Antibody Fv mutations against MraZ

This site on the transcriptional regulator MraZ from Caldicellulosiruptor saccharolyticus posed a problem of mixed chemistry: aromatic and aliphatic side chains lay beside strands crowded with charges, which are costly to bury without partners. All structures and outcomes here were computational predictions, with nothing measured in an experiment.

Target sequence: MLIGEYKHVVDNKGRVTLPSKFREELGEKFILTKGLDNCLFGYSLKEWAVLEEKLKKLPLTSKDARAFLRFFFAGACECEVDKQGRILIPQNLREYANLQKEVFIIGVMTRIEIWSEENWQREMADESLSVEKIAQKMEELGI

Starting Fv: VH: EVQLVESGGGLVQPGGSLRLSCAASGYTSLVAVINWVRQAPGKGLEWMGWIKVFDGRTIYADSVKGRFTFSLDTSKSTAYLQMNSLRAEDTAVYYCAREVNQHVLRYWGQGTLVTVSS VL: DIQMTQSPSSLSASVGDRVTITCKASQNINSMLAWYQQKPGKAPKALIYSADTLHSGVPYRFSGSGSGTDFTLTISSLQPEDFATYYCQQSYRKLLTFGQGTKVEIK

Folding the sequences together gives this model.
Amino acid sequence: MLIGEYKHVVDNKGRVTLPSKFREELGEKFILTKGLDNCLFGYSLKEWAVLEEKLKKLPLTSKDARAFLRFFFAGACECEVDKQGRILIPQNLREYANLQKEVFIIGVMTRIEIWSEENWQREMADESLSVEKIAQKMEELGI
Amino acid sequence: EVQLVESGGGLVQPGGSLRLSCAASGYTSLVAVINWVRQAPGKGLEWMGWIKVFDGRTIYADSVKGRFTFSLDTSKSTAYLQMNSLRAEDTAVYYCAREVNQHVLRYWGQGTLVTVSS
Amino acid sequence: DIQMTQSPSSLSASVGDRVTITCKASQNINSMLAWYQQKPGKAPKALIYSADTLHSGVPYRFSGSGSGTDFTLTISSLQPEDFATYYCQQSYRKLLTFGQGTKVEIK
């Protein structure tokens, strides 16, 4: 299970150190792709295989399903962790998530997310995520 | 671990055709990109092109465009190289290779020899 | 197309020697360069990507450097198993290109 929030720096080549706990859970190779909120999603190969099976069931006759699959897979890549615990984030993914220097790497159960500092701060300041609104949503979900 | 095994090489006459296979063992993700690279005897490596597993999109080197076709059978985890109108200069060991870190050829098969000779 | 030019085309060296191989790109490829080792009768083996980053399992005696158009592969202390031909490859464009190779032979 991937848990926690870590602040790191992307270097001028587009490399970032993964937290050691995330390296242990993701393995030496994992999949990096576009997330839904101008962030990146990272999956272990095991979790990615599960997700791929779910996505294969999408109706290809649907324009929306095809658009989502193109969005999700067009920039996706297999990443290898180097001897120093770093990964190379492709430029197209860095541009999508506006990754320049400071980034936040967070664990969200089955995936990691990589956020620009600006986008993460905006996400955390979102009023729809207030404690009161979260508590209301948890009650609606039976938690 | 990714393992790639090429097969289908052999002796063929000029003007003939041959289909090579590149079988992947273990998991093959939809994000995979399979490259074909050949090496004539005593010569260097020549990139021939790639195919994306997700949608079958291809790019070909100019030297093989029009004569060679890449394809996939995802149910068999296998990529194919169809070679037509073969010439003596197509004599080479043919490799398939899988990308990691975008355009870096991380995993290679052992190669299969194609000899084009009368 | 981006042309990759290696030098020298071959060299002879003794075990323990420091060996340097150069690769020049015909245009700026930033740091998007890979190095491969190929032993006779074997498939190429990936050594280095991003000009200076070693793949898992590659001995530390191998190192890479450079950016822009000029790149080097260095073997700090040549070992008997390092007899091979070495290739550079630009990973900058979707049309991949290799250098012509550098053969390293033992004296």

The prefixes H: and L: mark the binder's heavy and light chains, and target residues have no prefix. Numbering is sequential along each chain.

At the start, H:Leu30, H:Val31 and H:Phe54 covered the nonpolar patch around Phe73. CDR-H3 ran along the strand from Glu78 to Glu80, while CDR-L2 met Lys13 and Arg15. Each mutant was made from the running best, initially this design, and compared with it.

H:Lys52Arg with H:Phe54Leu was strongly disfavored by the calculation. In CDR-H2, the lysine had grazed Ala74 and the phenylalanine had rested on Leu69 and Phe73. Leucine may have covered that patch less well, but the mutant could not be placed reliably.

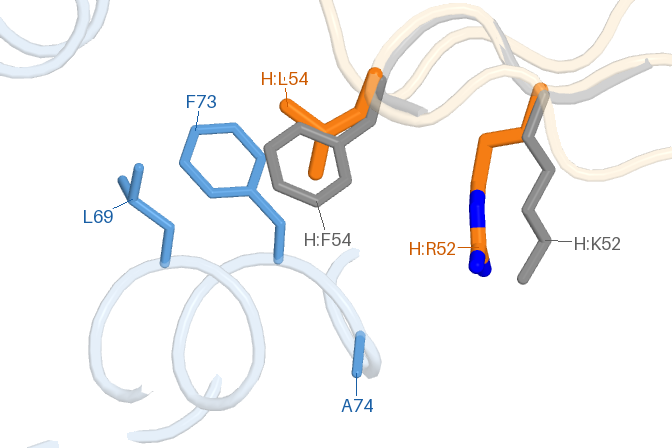
H:Phe54Leu and H:Lys52Arg overlaid on the earlier pose, with old side chains gray, new ones orange, and target residues Leu69, Phe73 and Ala74 blue. Each close-up shows one of several predicted models, with close polar atoms joined by dashes; some don't hold up in repeat predictions, and the text doesn't count them.

For H:Leu30Pro with L:Ser56Gly, the predicted effect was strongly negative. The CDR-H1 leucine had lain against Glu52 and Phe73, its backbone hydrogen-bonded to Glu52, while the CDR-L2 serine had only brushed Glu28 and Glu80. No dependable pose emerged, possibly because proline lacks the amide hydrogen for that bond.

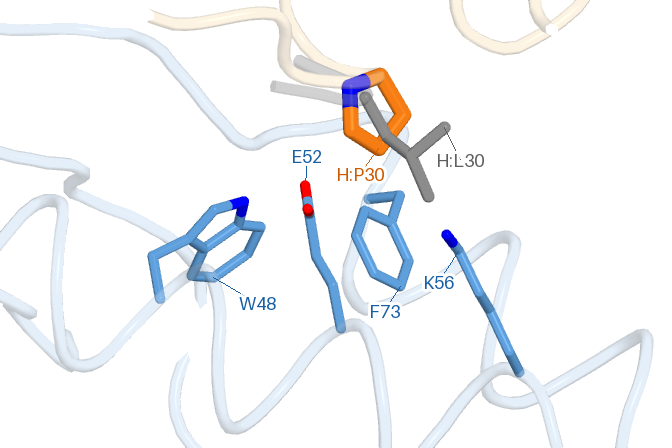
H:Leu30Pro beside Trp48, Glu52, Lys56 and Phe73.

H:Val100Leu with L:Ser50Gly was favored by the calculation and became the running best. The longer CDR-H3 side chain kept valine's contacts with Glu78, Cys79 and Glu80 and also reached Lys29, plausibly covering its hydrocarbon stem. The CDR-L2 glycine stayed near Leu88 but gave up a faint touch on Lys13. Elsewhere, H:Gln102 engaged Pro90 and Asn92, and L:Tyr49 met Glu80, while H:Arg106 and H:Tyr107 lost packing and L:Thr53 lost its hydrogen bond to Arg15. Neither mutation could be credited alone.

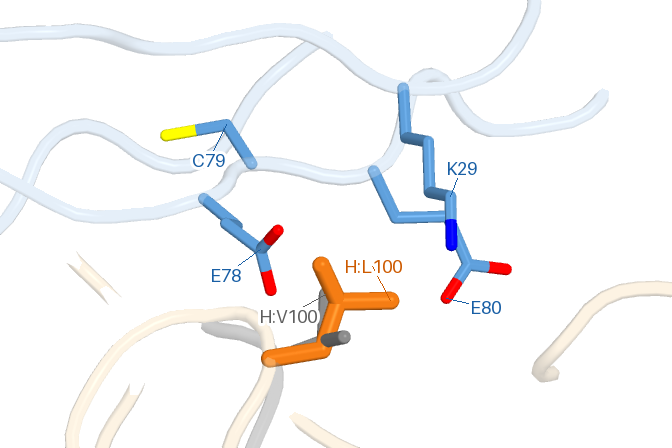
H:Val100Leu with Lys29, Glu78, Cys79 and Glu80.

H:Leu30Ile with H:Ile34Thr was expected to hurt greatly. The leucine had touched Glu52, Lys56 and Phe73, whereas H:Ile34 had made no lasting target contact. With the mutant's pose uncertain, either branching near the backbone or weakened support for CDR-H1 could have been responsible.

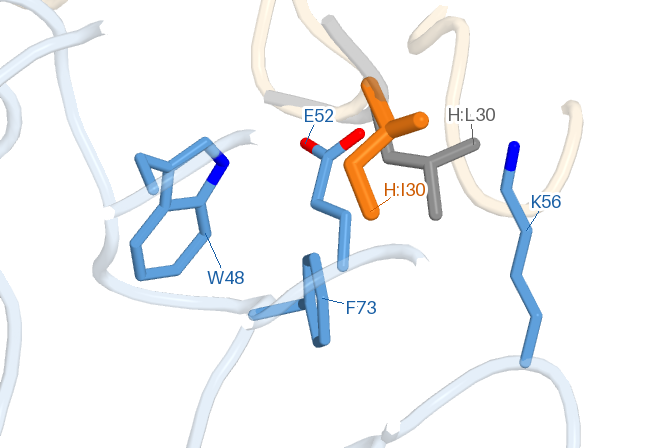
H:Leu30Ile overlaid on the earlier pose, near Trp48, Glu52, Lys56 and Phe73.

The calculation strongly disfavored H:Phe54Met with L:Leu54Ile. Methionine retained Phe73 but lost Leu69, and the CDR-L2 mutation removed a marginal contact with Glu80. A flexible chain may have bridged the nonpolar patch less well than a flat ring.

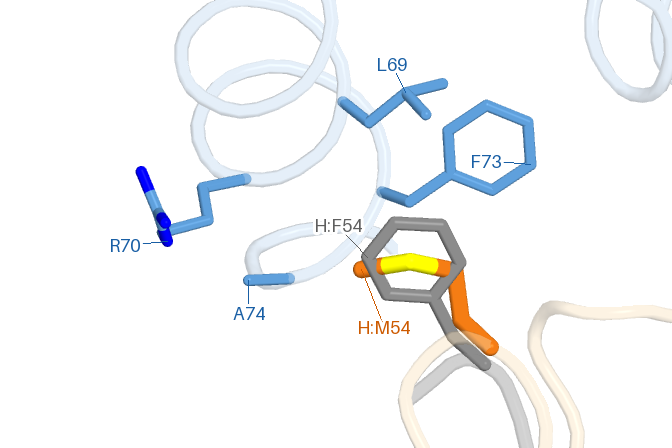
H:Phe54Met with Leu69, Arg70, Phe73 and Ala74.

H:Arg57Tyr with L:Ser56Arg was expected to help, and both mutations were carried forward. Heavy-chain position 57, in CDR-H2, made no persistent target contact before or after. L:Arg56 kept serine's backbone hydrogen bond to Glu80, lay against Glu28 in a salt bridge, and hydrogen-bonded to the Val81 backbone. H:Asn101 also gained packing on Glu80, and L:Thr53 regained Arg15. A long cation probably suited this acidic edge, although its effect was not isolated.

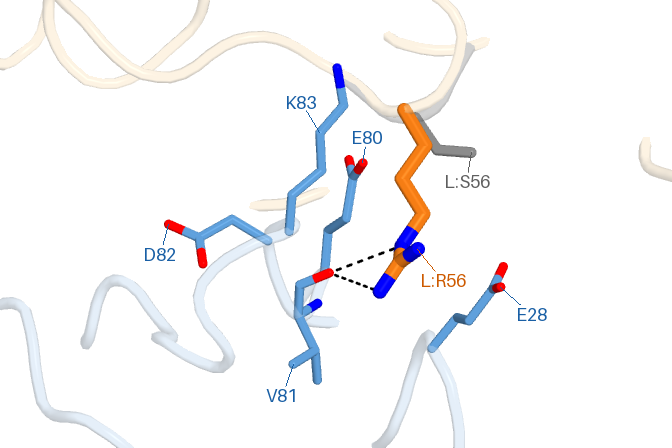
L:Ser56Arg among Glu28, Glu80, Val81, Asp82 and Lys83.

H:Phe54Ile with H:Leu100Tyr had a large negative predicted effect. The original residues had covered Leu69 and Phe73, and Lys29 and the Glu78 strand, respectively. The mutant had no trustworthy pose, perhaps because it removed a ring from one site and crowded the other.

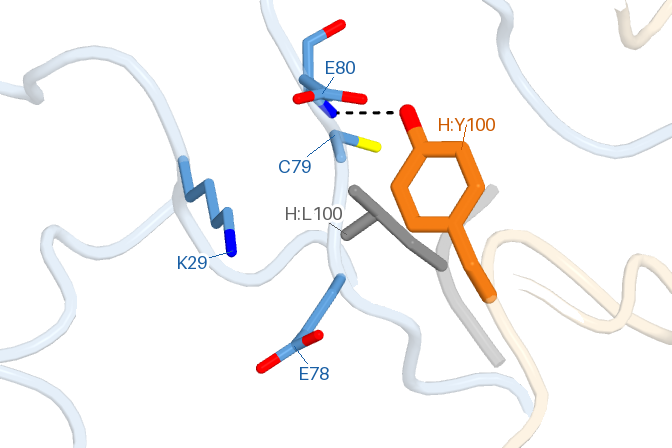
H:Leu100Tyr with Lys29, Glu78, Cys79 and Glu80.

H:Leu100Ser with L:Asp52Glu was heavily disfavored by the calculation. The Fv took a different pose, in which neither new residue held the target. Leucine's packing and the CDR-L2 aspartate's salt bridges to Lys13 and Arg15 were gone. Serine may have been too small and polar, or glutamate too long despite its conserved charge.

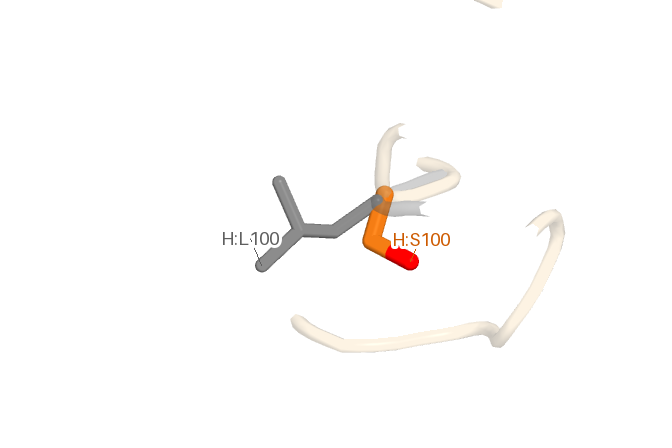
H:Leu100Ser, with the old binder superimposed on the new pose.

The predicted effect of H:Val31Thr with H:Leu100Val was negative. In CDR-H1, threonine kept Ile31, Trp48 and Ala76 but lost Cys77, while the restored valine no longer reached Lys29. H:Phe54 gained Arg70, and H:Asn101 lost its packing on Glu80. A hydroxyl in nonpolar surroundings and the shorter CDR-H3 side chain were both plausible costs.

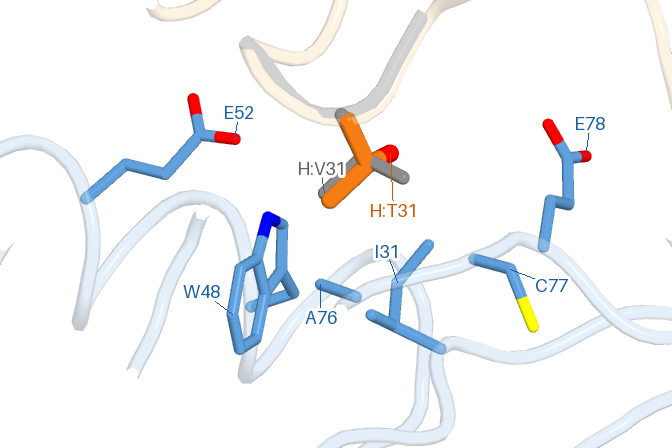
H:Val31Thr among Ile31, Trp48, Ala76 and Cys77.

H:Leu30Phe with H:Phe54Leu was expected to hurt. H:Phe30 preserved the contacts with Glu52 and Phe73 and added Lys56, but H:Leu54 held only Phe73, and H:Val31 lost Cys77. As with methionine, losing Leu69 accompanied a poorer prediction, suggesting that the ring's reach mattered at heavy-chain position 54.

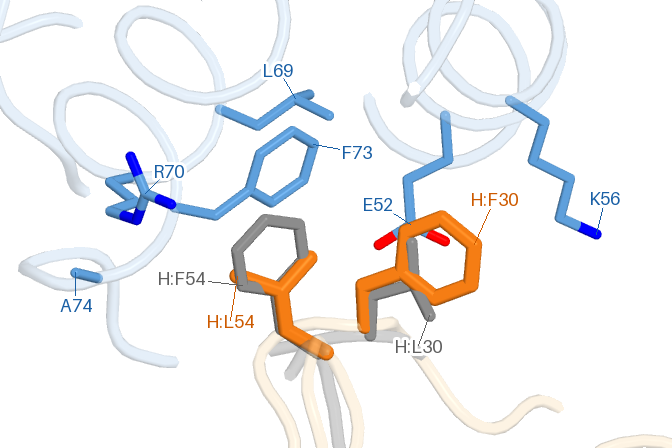
H:Leu30Phe and H:Phe54Leu near Glu52, Lys56, Leu69 and Phe73.

H:Gln102His, made alone, was disfavored by the calculation. This CDR-H3 residue stayed against Pro90 but lost its hydrogen bond to Asn92, and H:Asn101 lost packing on Glu80. Added CDR-H1 contacts with Lys56 and Phe73 did not compensate. Glutamine's flexible amide probably met Asn92 more easily than a rigid imidazole could.

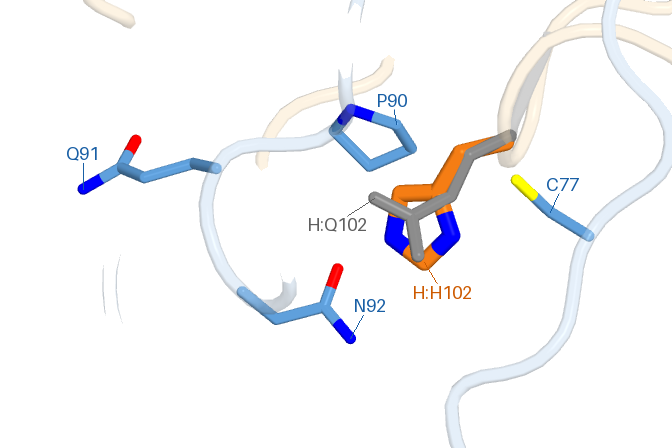
H:Gln102His with Cys77, Pro90, Gln91 and Asn92.

For H:Leu30Arg with H:Arg98Thr, the predicted effect was sharply negative. The pair put a charge where leucine had covered Glu52 and Phe73, and removed the CDR-H3 cation that had paired with Glu78. Either could have explained why no reliable pose was found.

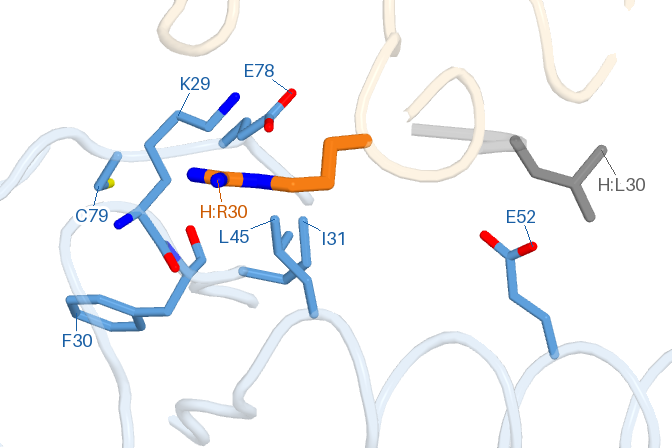
H:Leu30Arg overlaid on the earlier pose, with Lys29, Ile31, Leu45, Glu52 and Glu78.

H:Gln102Tyr with L:Tyr49Arg was expected to hurt substantially. The glutamine had engaged Pro90 and Asn92, and the framework tyrosine had leaned on Leu88. The new contacts could not be established, though a bulky ring replacing the amide, or a charge beside Leu88, may have fitted poorly.

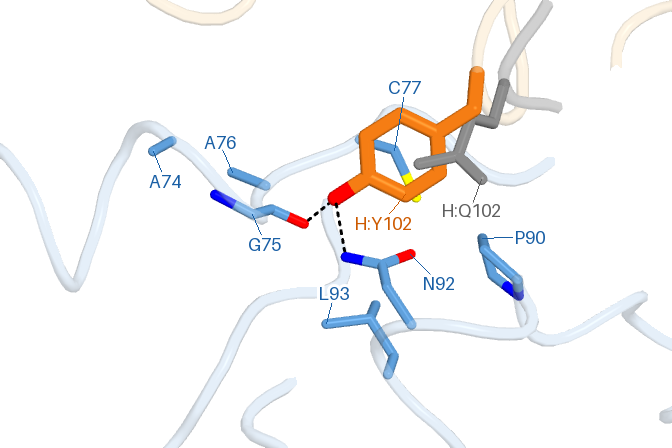
H:Gln102Tyr near Ala76, Cys77, Pro90, Asn92 and Leu93.

L:Tyr92Asp was favored by the calculation and joined the running best. The CDR-L3 tyrosine had only skimmed Gln91, the aspartate made no stable target contact, and H:Asn101 lost packing on Glu80. The contacts did not explain the gain.

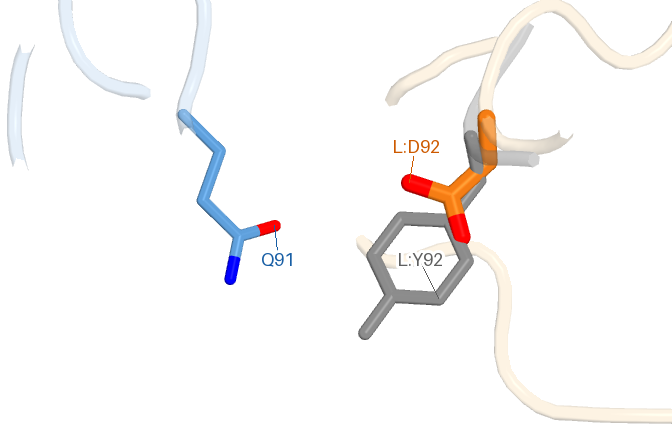
L:Tyr92Asp with Gln91.

H:Arg98Leu with L:Tyr49Phe was strongly disfavored by the calculation. The arginine had formed a salt bridge with Glu78, and the tyrosine had lain against Glu80 and Leu88. As with the earlier replacement of H:Arg98, the pose became uncertain. That pointed to the salt bridge, although the missing tyrosine hydroxyl could also have contributed.

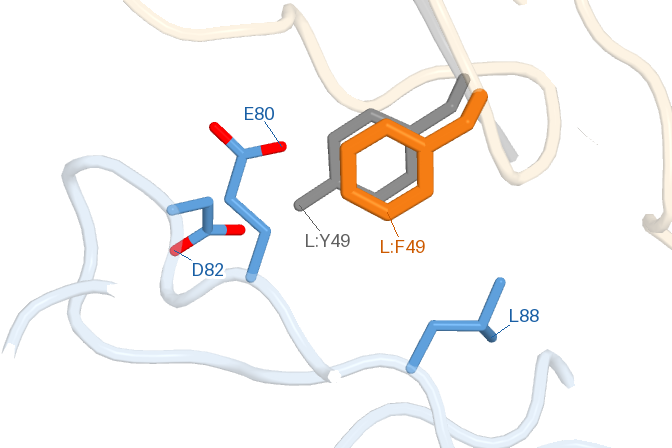
L:Tyr49Phe beside Glu80, Asp82 and Leu88.

The overall best design carried H:Arg57Tyr, H:Val100Leu, L:Ser50Gly, L:Ser56Arg and L:Tyr92Asp. The calculation favored it strongly over the start and modelled its interface with confidence.

Final Fv: VH: EVQLVESGGGLVQPGGSLRLSCAASGYTSLVAVINWVRQAPGKGLEWMGWIKVFDGYTIYADSVKGRFTFSLDTSKSTAYLQMNSLRAEDTAVYYCARELNQHVLRYWGQGTLVTVSS VL: DIQMTQSPSSLSASVGDRVTITCKASQNINSMLAWYQQKPGKAPKALIYGADTLHRGVPYRFSGSGSGTDFTLTISSLQPEDFATYYCQQSDRKLLTFGQGTKVEIK

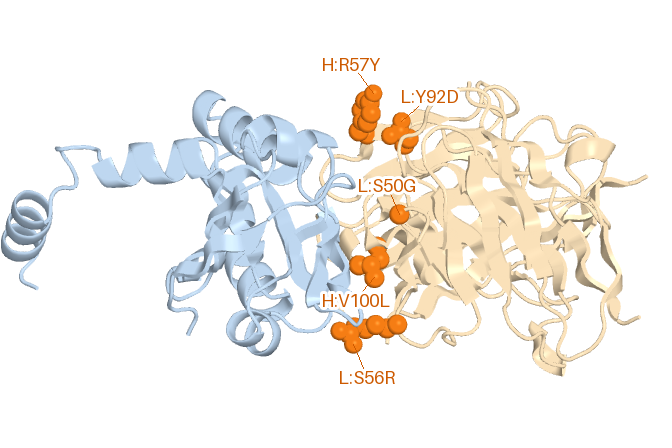
The final complex, with MraZ pale blue, the Fv pale orange and side chains that differ from the start as orange spheres.

On the nonpolar patch, the predictions favored keeping hydrophobic H:Leu30 and H:Val31, with a backbone able to bond to Glu52, and aromatic H:Phe54 spanning Leu69 and Phe73. In CDR-H3 they favored the cation H:Arg98 opposite Glu78, medium-sized aliphatic H:Leu100 reaching Lys29, and the amide of H:Gln102 at Asn92, with H:Asn101 pairing its backbone with the strand. On the light chain they favored complementary charges: L:Asp52 at Lys13 and Arg15, and L:Arg56 at Glu28. They also preferred aspartate to tyrosine at light-chain position 92, for no evident reason.

The predictions argued against nonaromatic replacements for H:Phe54, smaller or much bulkier ones for H:Leu100, neutral ones for H:Arg98, and rings in place of H:Gln102. Every tested mutant that altered H:Leu30 or L:Tyr49 was also disfavored. Most of these preferences were inferred from paired mutations, since only H:Gln102His and L:Tyr92Asp were examined alone.